# Tuning a minibinder against a NifU N-terminal domain protein

The target is a bacterial NIF system FeS cluster assembly NifU N-terminal domain-containing protein, with this sequence: MDRQEAIEFLLDHYENPRNYGPLEEADVSLKGGNPGCADVITMYGRFDEQGRLAQVQWEGEGCTISRAAASYVTELTRGMTAEEIENLSFEDLIEDLGREVVMTRPTCATLALGTLKRGVHEYRMRKLSQQDDAPKQAHEQPQPPQSPQPGSAQ

The starting design is a 69-residue minibinder: MGEWTDEEWAEAYREFSGLSPYFDELFQKIRDMVQAGASPEEILEYAETLPADQELDFMVVYRFLRRLR

Folding the sequences together gives this model.
Amino acid sequence: MDRQEAIEFLLDHYENPRNYGPLEEADVSLKGGNPGCADVITMYGRFDEQGRLAQVQWEGEGCTISRAAASYVTELTRGMTAEEIENLSFEDLIEDLGREVVMTRPTCATLALGTLKRGVHEYRMRKLSQQDDAPKQAHEQPQPPQSPQPGSAQ
Amino acid sequence: MGEWTDEEWAEAYREFSGLSPYFDELFQKIRDMVQAGASPEEILEYAETLPADQELDFMVVYRFLRRLR
Repeated sequence: MDRQEAIEFLLDHYENPRNYGPLEEADVSLKGGNPGCADVITMYGRFDEQGRLAQVQWEGEGCTISRAAASYVTELTRGMTAEEIENLSFEDLIEDLGREVVMTRPTCATLALGTLKRGVHEYRMRKLSQQDDAPKQAHEQPQPPQSPQPGSAQ
Repeated sequence: MGEWTDEEWAEAYREFSGLSPYFDELFQKIRDMVQAGASPEEILEYAETLPADQELDFMVVYRFLRRLR
């Protein structure tokens, strides 16, 4: 992708955001941001019965690159398993977005995928613990309520 | 967009704050070119002289400002 193709690609995603908006009762709902800046991107996902990301959405505020990347990431990850998403390369993402355009602002370029990876990882861990039929909340005495976590109340 | 008041420019400025680390400079440049009567072609030619990430930010701001009016 040459420079002008990358700029047109990113402009299109910024001006015509794909899958923009919240997702009710999502399997994945995680807010991400960069410390000390205004970029705040929330990633939403819902997996089908085959464990593939059937629906993926986003919302938030951010710089041009972070918003364009969020839009692209929803197209990139639809249909992937949680494991496939966790294994996506940030370098491959930067190449897809247009390295020449985004390489000076890598924290913007990677925010959405990084947030989605973390949300998907937490979903996968939660699903693994739910494979037991024992009620975890009713009997977890050695695991008291934790202090509020950054960006999530659960 | 050519004959915006100072207040209209101030409101547009607030809409874009946080868009890019280069925002203040790019916004001022677009405003200066528009107020001087630069054609769309001249503005696009200027954008192509910028570093690639700044060209992107410039085009986002410029195209959005065109749509506001």

The site combines helices and loops. Target residues I7, L10, L11, Y14 and V101 offer a largely hydrophobic surface, with the polar Q4, T64 and T104 and the charged R3, E15, E100 and R105 nearby. The binder lays helix 4 across this surface, and its loop residue L19 rests against target Y14 and T64.

All structures and outcomes here come from computation, and none has been measured in the laboratory. Each round mutates the working design, meaning the best one so far.

## 1. R63→E and R67→K

What happens when helix 4 takes R63→E and R67→K? Predicted affinity decreases, and the starting design stays.

Both binder arginines form salt bridges with target E15, and R63 also lies against target L11. K67 preserves its bridge, but E63 puts a negative charge beside the negative E15. Target L11 also loses its packing with binder positions 63 and 59. Charge repulsion is the likeliest cause, though the mutations are not tested separately.

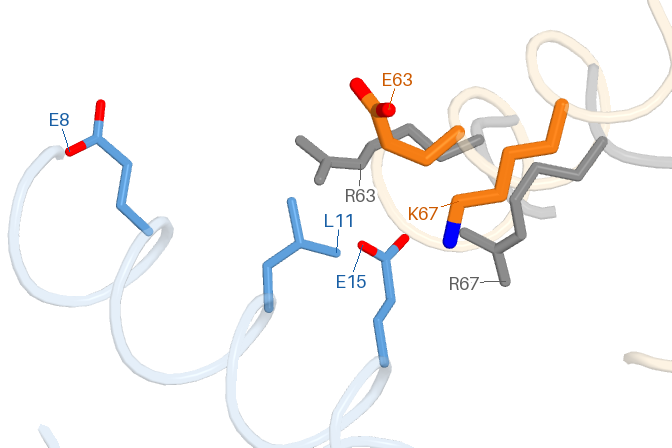
R63→E and R67→K near target E8, L11 and E15, with old side chains in gray, new ones in orange and target residues in blue. Throughout, dashed lines are the polar contacts of just the one model drawn; some don't hold up in repeat predictions, and the text doesn't count them.

## 2. L19→V and Y22→H

How does the binder respond to L19→V in the loop and Y22→H in helix 2? The pair is predicted to be neutral and is not kept.

The shorter V19 gives up target Y14 but still touches target T64, and now forms a backbone-to-backbone hydrogen bond with it. Binder D53 also settles against target R105. These gains may offset the loss. Position 22 makes no lasting contact as either tyrosine or histidine.

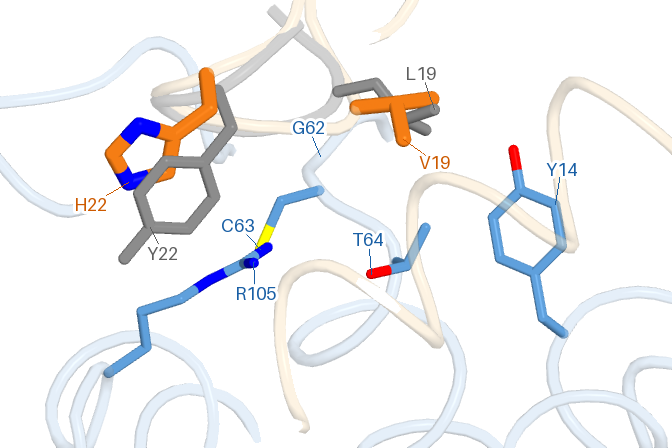
L19→V and Y22→H, shown with target Y14, T64 and R105.

## 3. L56→I, D57→A and R67→Y

What do L56→I, D57→A and R67→Y do to helix 4? The variant scores far below the working design and is dropped.

It has no reliable placement on the target, so only the old contacts can guide us. Binder L56 nestles among target L10, L11, T64 and V101. D57 hydrogen-bonds to target T64 and pairs with R105, while R67 pairs with target E15. Alanine and tyrosine cannot make those salt bridges, and isoleucine, branching closer to the backbone, may fit leucine's space poorly. No single mutation can be blamed.

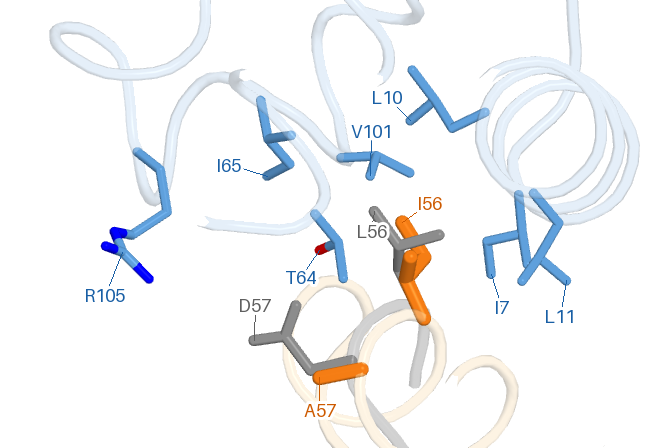
L56→I and D57→A among target L10, L11, T64, V101 and R105.

## 4. P21→Y and L50→Y

What about two loop tyrosines, P21→Y and L50→Y? They are predicted to be strongly deleterious, and neither is retained.

In the working design, P21 grazes target R105 and the backbone of L50 hydrogen-bonds to target R3. The variant yields no trustworthy complex. Bulky rings might distort either loop, but such modest contacts do not explain so large a loss.

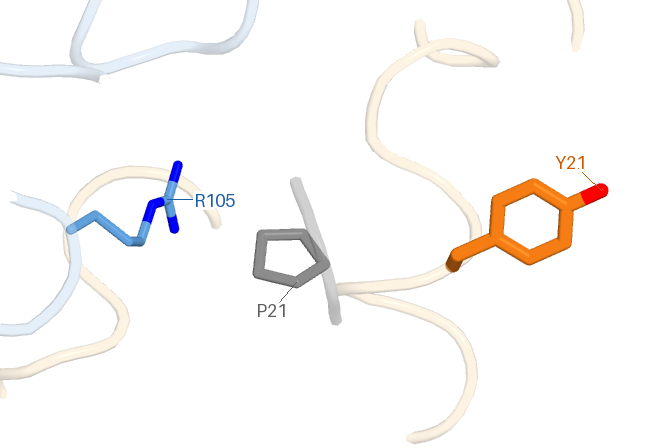
P21→Y beside target R105, with the variant overlaid on the earlier design's pose.

## 5. D53→E, L56→I and D57→G

Where do D53→E, L56→I and D57→G, all in helix 4, take the design? Predicted affinity decreases sharply, so the working design stands.

The binding arrangement becomes uncertain. Binder D53 normally hydrogen-bonds to target T104, which a longer glutamate may overshoot. Glycine removes the carboxylate that engages target T64 and R105, and it tends to destabilize helices. As in round 3, L56→I accompanies the loss of D57, so their effects remain entangled.

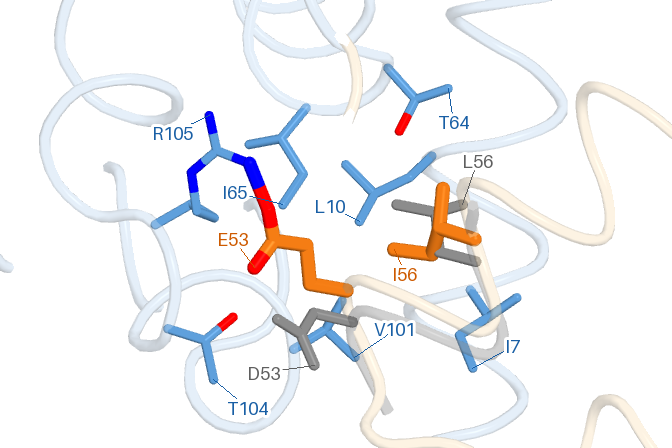
L56→I and D53→E with target L10, V101, T104 and R105.

## 6. L19→V and S20→G

What if L19→V comes with a mutation of its loop neighbor, S20→G? This pair outperforms the starting design in silico and becomes the working design.

V19 again trades packing on target Y14 for a backbone hydrogen bond with T64, and binder D53 again meets target R105. S20 only brushes R105, while G20 brushes target C63 as well. Since L19→V brought no net gain in round 2, glycine is the probable difference, alone or in concert with valine. Its wider range of backbone angles may let the loop lie against the target with less strain.

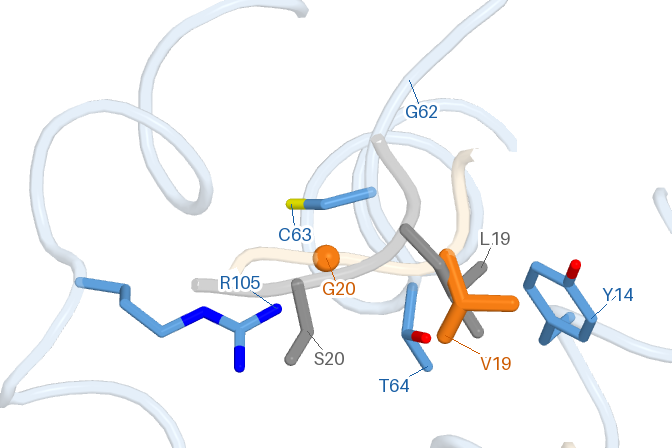
L19→V and S20→G alongside target Y14, C63, T64 and R105.

## 7. D24→E and A52→P

What follows from D24→E in helix 2 and A52→P at the start of helix 4? Predicted affinity is essentially unchanged, and the pair is set aside.

Neither acid at position 24 holds a target contact. P52 sits against target R3, E100 and V101, just as alanine does. Proline is probably tolerated because the first turn of a helix does not need its backbone amides for helical hydrogen bonds.

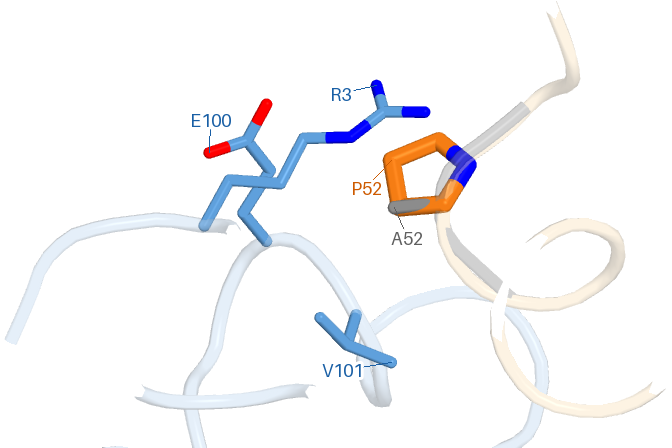
A52→P next to target R3, E100 and V101.

## 8. E48→K and E55→M

How much changes with E48→K in helix 3 and E55→M in helix 4? The variant scores about level with the working design, which remains in place.

Position 48 only skims the target before and after. M55 keeps the packing on target I7 but loses glutamate's salt bridge with R3 and hydrogen bond to Q4. Meanwhile, binder G18 gains a backbone hydrogen bond with target C63. Either the lost polar contacts contribute little, or the new bond compensates.

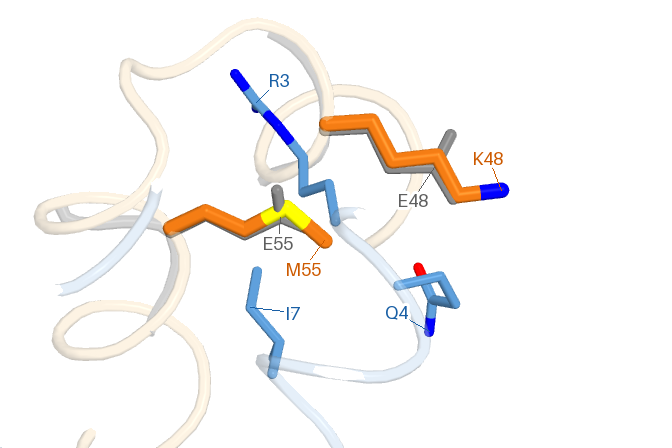
E55→M and E48→K near target R3, Q4 and I7.

## 9. V19→I, Q28→A and M59→L

What would you expect from V19→I in the loop, Q28→A in helix 2 and M59→L in helix 4? Together they are predicted to be neutral, and none goes forward.

I19 retains the backbone bond with target T64 and adds one to R105. Binder F16 now rests on target Y14, and binder P21 on R105. L59 covers target L11 as methionine does, and position 28 has no stable partner. Extra contacts evidently need not raise predicted affinity.

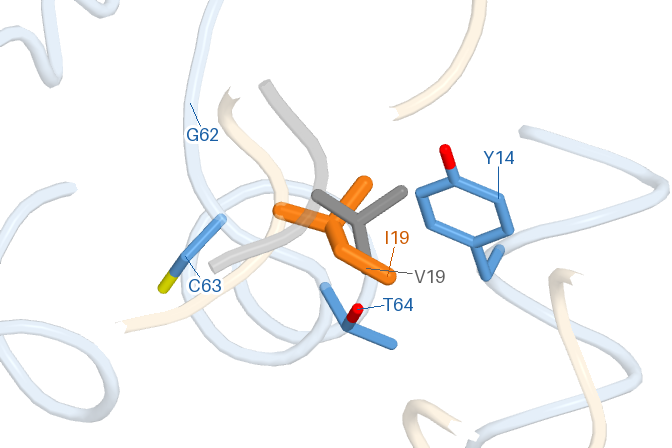
V19→I with target Y14, G62, C63 and T64.

## 10. G18→V, L56→H and R63→K

How does G18→V in the loop fare with L56→H and R63→K in helix 4? The combination underperforms badly in silico and is discarded.

No dependable pose emerges. In the working design, L56 is surrounded by target L10, L11, T64, I65 and V101, a mostly nonpolar pocket that probably suits histidine poorly. Still, valine could strain the loop near target G62 and C63, and lysine may not reproduce arginine's contacts with target L11 and E15.

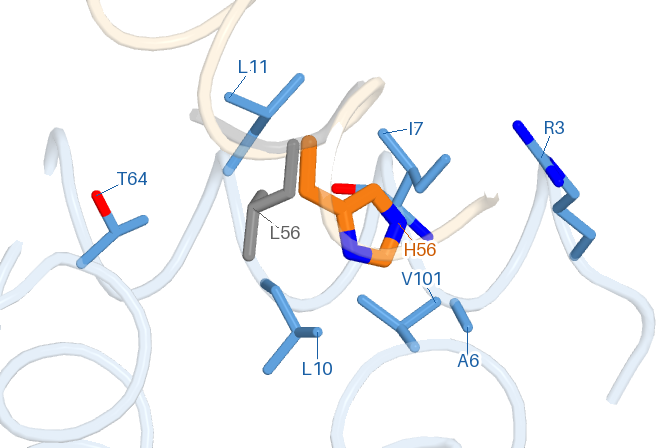
L56→H amid target L10, L11, T64 and V101, with the variant superimposed on the earlier design's pose.

## 11. G18→N, A52→P and V60→A

And G18→N in the loop, with A52→P and V60→A in helix 4? Predicted affinity increases, and all three mutations enter the working design.

Where G18 hardly reaches the target, N18 hydrogen-bonds to target D39, lies against G62 and pairs its backbone with that of C63. P52 keeps alanine's neighbors. The smaller A60 still touches target Y14 but lets go of L11 and T64.

Asparagine's amide is a natural hydrogen-bond donor for aspartate, and A52→P was part of a neutral pair in round 7. That makes N18 a plausible source of the gain, although nothing separates it from V60→A.

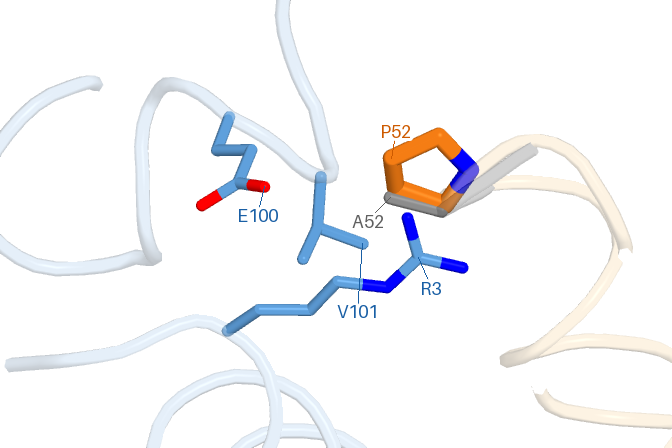
A52→P, viewed with target R3, E100 and V101.

## 12. A10→D and N18→H

What is the effect of A10→D in helix 1 with N18→H in the loop? The two designs perform about equally in silico, so A10 and N18 stay.

Position 10 does not engage the target. H18 still hydrogen-bonds to target D39 and touches G62, while packing replaces the backbone bond to C63. This suggests that a polar side chain able to reach D39 matters more than asparagine specifically.

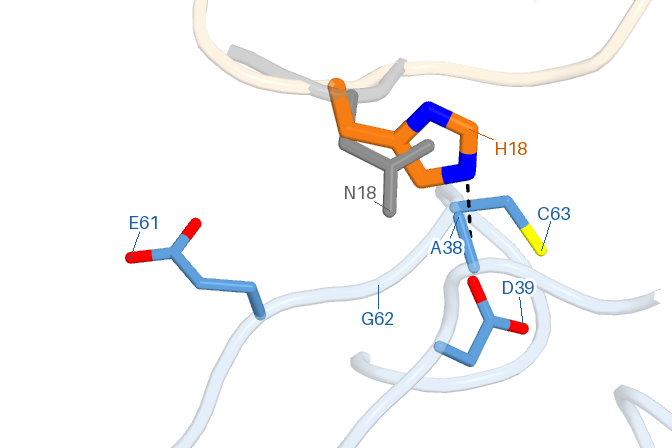
N18→H beside target D39, G62 and C63.

## 13. L26→H, I30→V and R69→Q

What comes of L26→H and I30→V in helix 2, plus R69→Q at the chain's end? This variant scores far below the working design and is abandoned.

None of these positions has a steady target contact, before or after. Yet the binder shifts: N18 loses its packing on target G62, and D53 loses both its packing and its salt bridge with target R105. Perhaps a polar histidine and a smaller valine disturb the binder's own core, which holds the interface in position.

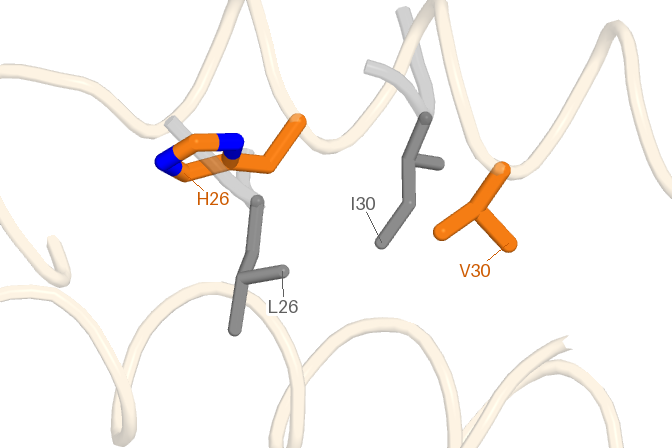
L26→H and I30→V, with no target residue near enough to draw.

## 14. T5→S and E45→A

How do T5→S in the opening loop and E45→A in helix 3 compare with the working design? They are predicted to be neutral and are not adopted.

Neither position has a persistent target partner in either form. Unlike round 13, this round leaves the large hydrophobic residues alone, which may be why it is tolerated.

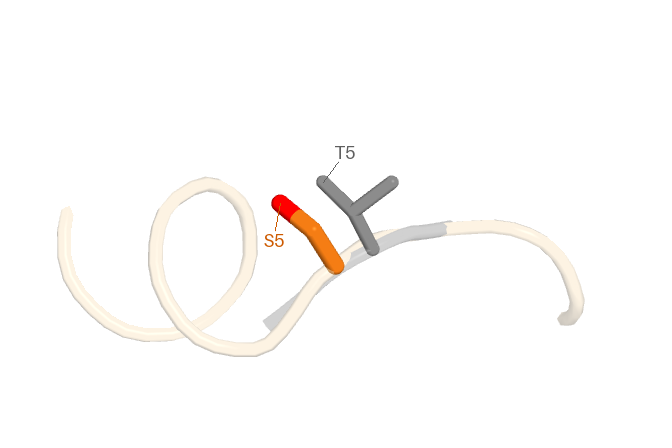
T5→S, with no target residue within drawing distance.

## 15. D53→P and R67→I

What happens with D53→P and R67→I, near opposite ends of helix 4? Predicted affinity decreases steeply, and the working design is unchanged.

The variant cannot be placed with confidence. Binder D53 by now hydrogen-bonds to target T104 and both packs and forms a salt bridge with R105. Proline removes that carboxylate and follows directly on P52, which may distort the start of the helix. Isoleucine also forfeits the bridge to target E15, so this round alone cannot divide the blame.

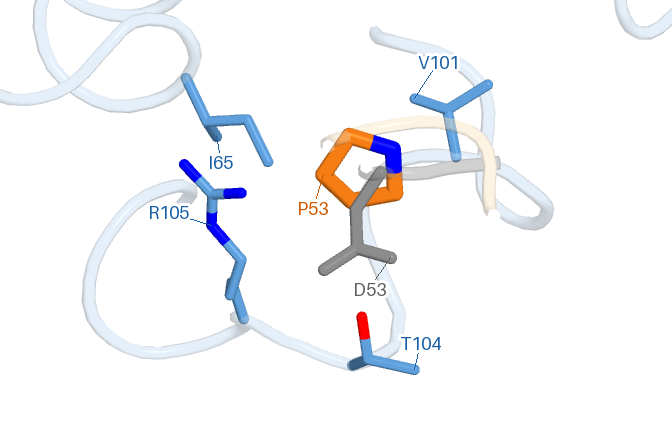
D53→P near target T104 and R105, with the variant laid over the earlier design's pose.

## 16. D57→S and R63→E

How does helix 4 take D57→S and R63→E? The pair is predicted to be highly deleterious and is left behind.

There is no convincing complex to inspect. Serine cannot replace the salt bridge from D57 to target R105. Binder R63 now bridges target E8 as well as E15, so glutamate would face an acidic patch. Both readings agree with earlier rounds, though neither mutation is isolated.

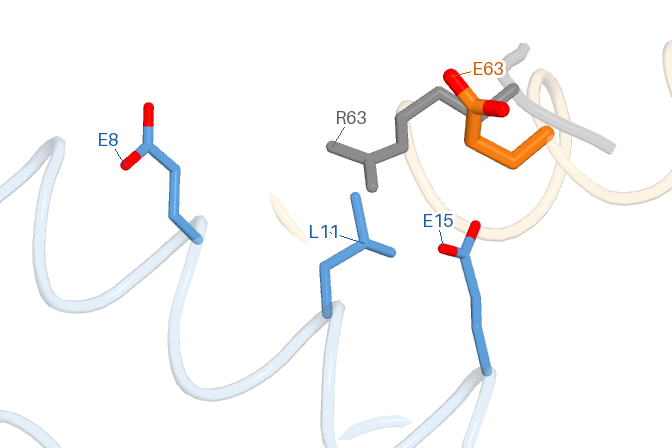
R63→E with target E8, L11 and E15.

## 17. E48→R and R67→Y

What do E48→R in helix 3 and R67→Y in helix 4 bring? Predicted affinity holds about steady, and neither is carried forward.

R48 only glances off target R3 and Q4, as glutamate does. Y67 loses the salt bridge with target E15 and finds no lasting replacement. That bridge therefore looks dispensable, perhaps because binder R63 also serves E15. By inference, the large losses in rounds 3 and 15 owe more to positions 53, 56 and 57 than to position 67.

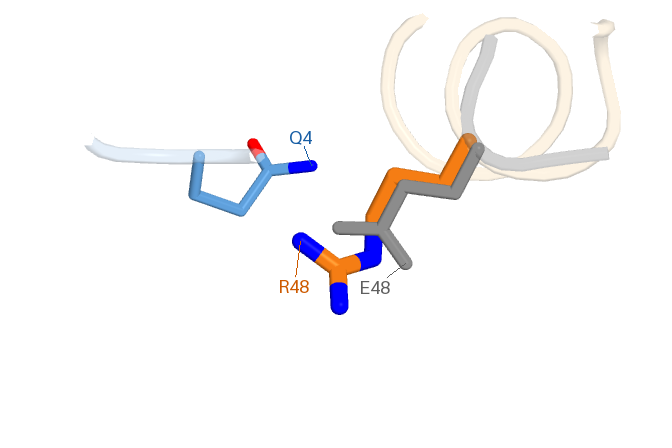
E48→R beside target Q4.

## What this target wants from a binder

The best design comes from round 11 and scores far above the start. It carries G18→N, L19→V, S20→G, A52→P and V60→A.

Its sequence is: MGEWTDEEWAEAYREFSNVGPYFDELFQKIRDMVQAGASPEEILEYAETLPPDQELDFMAVYRFLRRLR

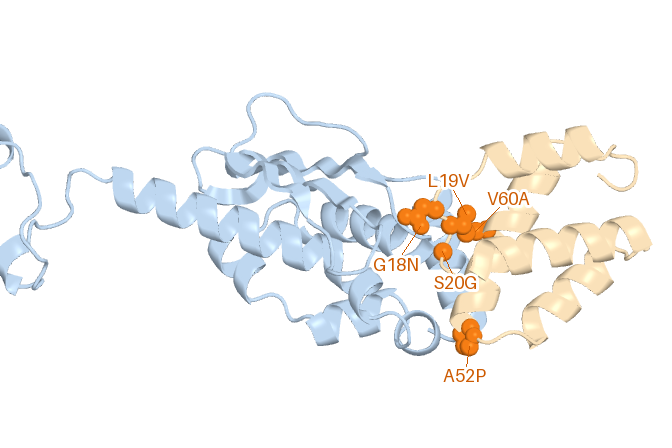
The whole final complex, with the target in pale blue, the binder in pale orange and the side chains that differ from the start as orange spheres.

In this confidently modelled interface, the predictions favor a helix with a hydrophobic center and complementary charges on either side. Leucine at binder position 56 fills the pocket of target L10, L11, T64, I65 and V101. Aspartates at 53 and 57 pair with target R105 and hydrogen-bond to T104 and T64, respectively. Arginine at 63 meets target E8 and E15.

They also favor a loop that fits closely against the target, with a hydrogen-bonding asparagine or histidine at 18 for target D39, valine or isoleucine at 19 with its backbone bonded to T64, and glycine at 20. Binder S17 adds a hydrogen bond to target E61, and binder P21 leans on target R105.

Other binder positions appear more forgiving: alanine or proline at 52, glutamate or methionine at 55, methionine or leucine at 59, a side chain as small as alanine at 60, and arginine or tyrosine at 67.

Because the mutations come in groups, the warnings are inferences too. The predictions disfavor an acid at 63, replacing D53, L56 or D57, placing tyrosines at both 21 and 50, and eroding the hydrophobic residues of helix 2, even though those make no steady contact with the target.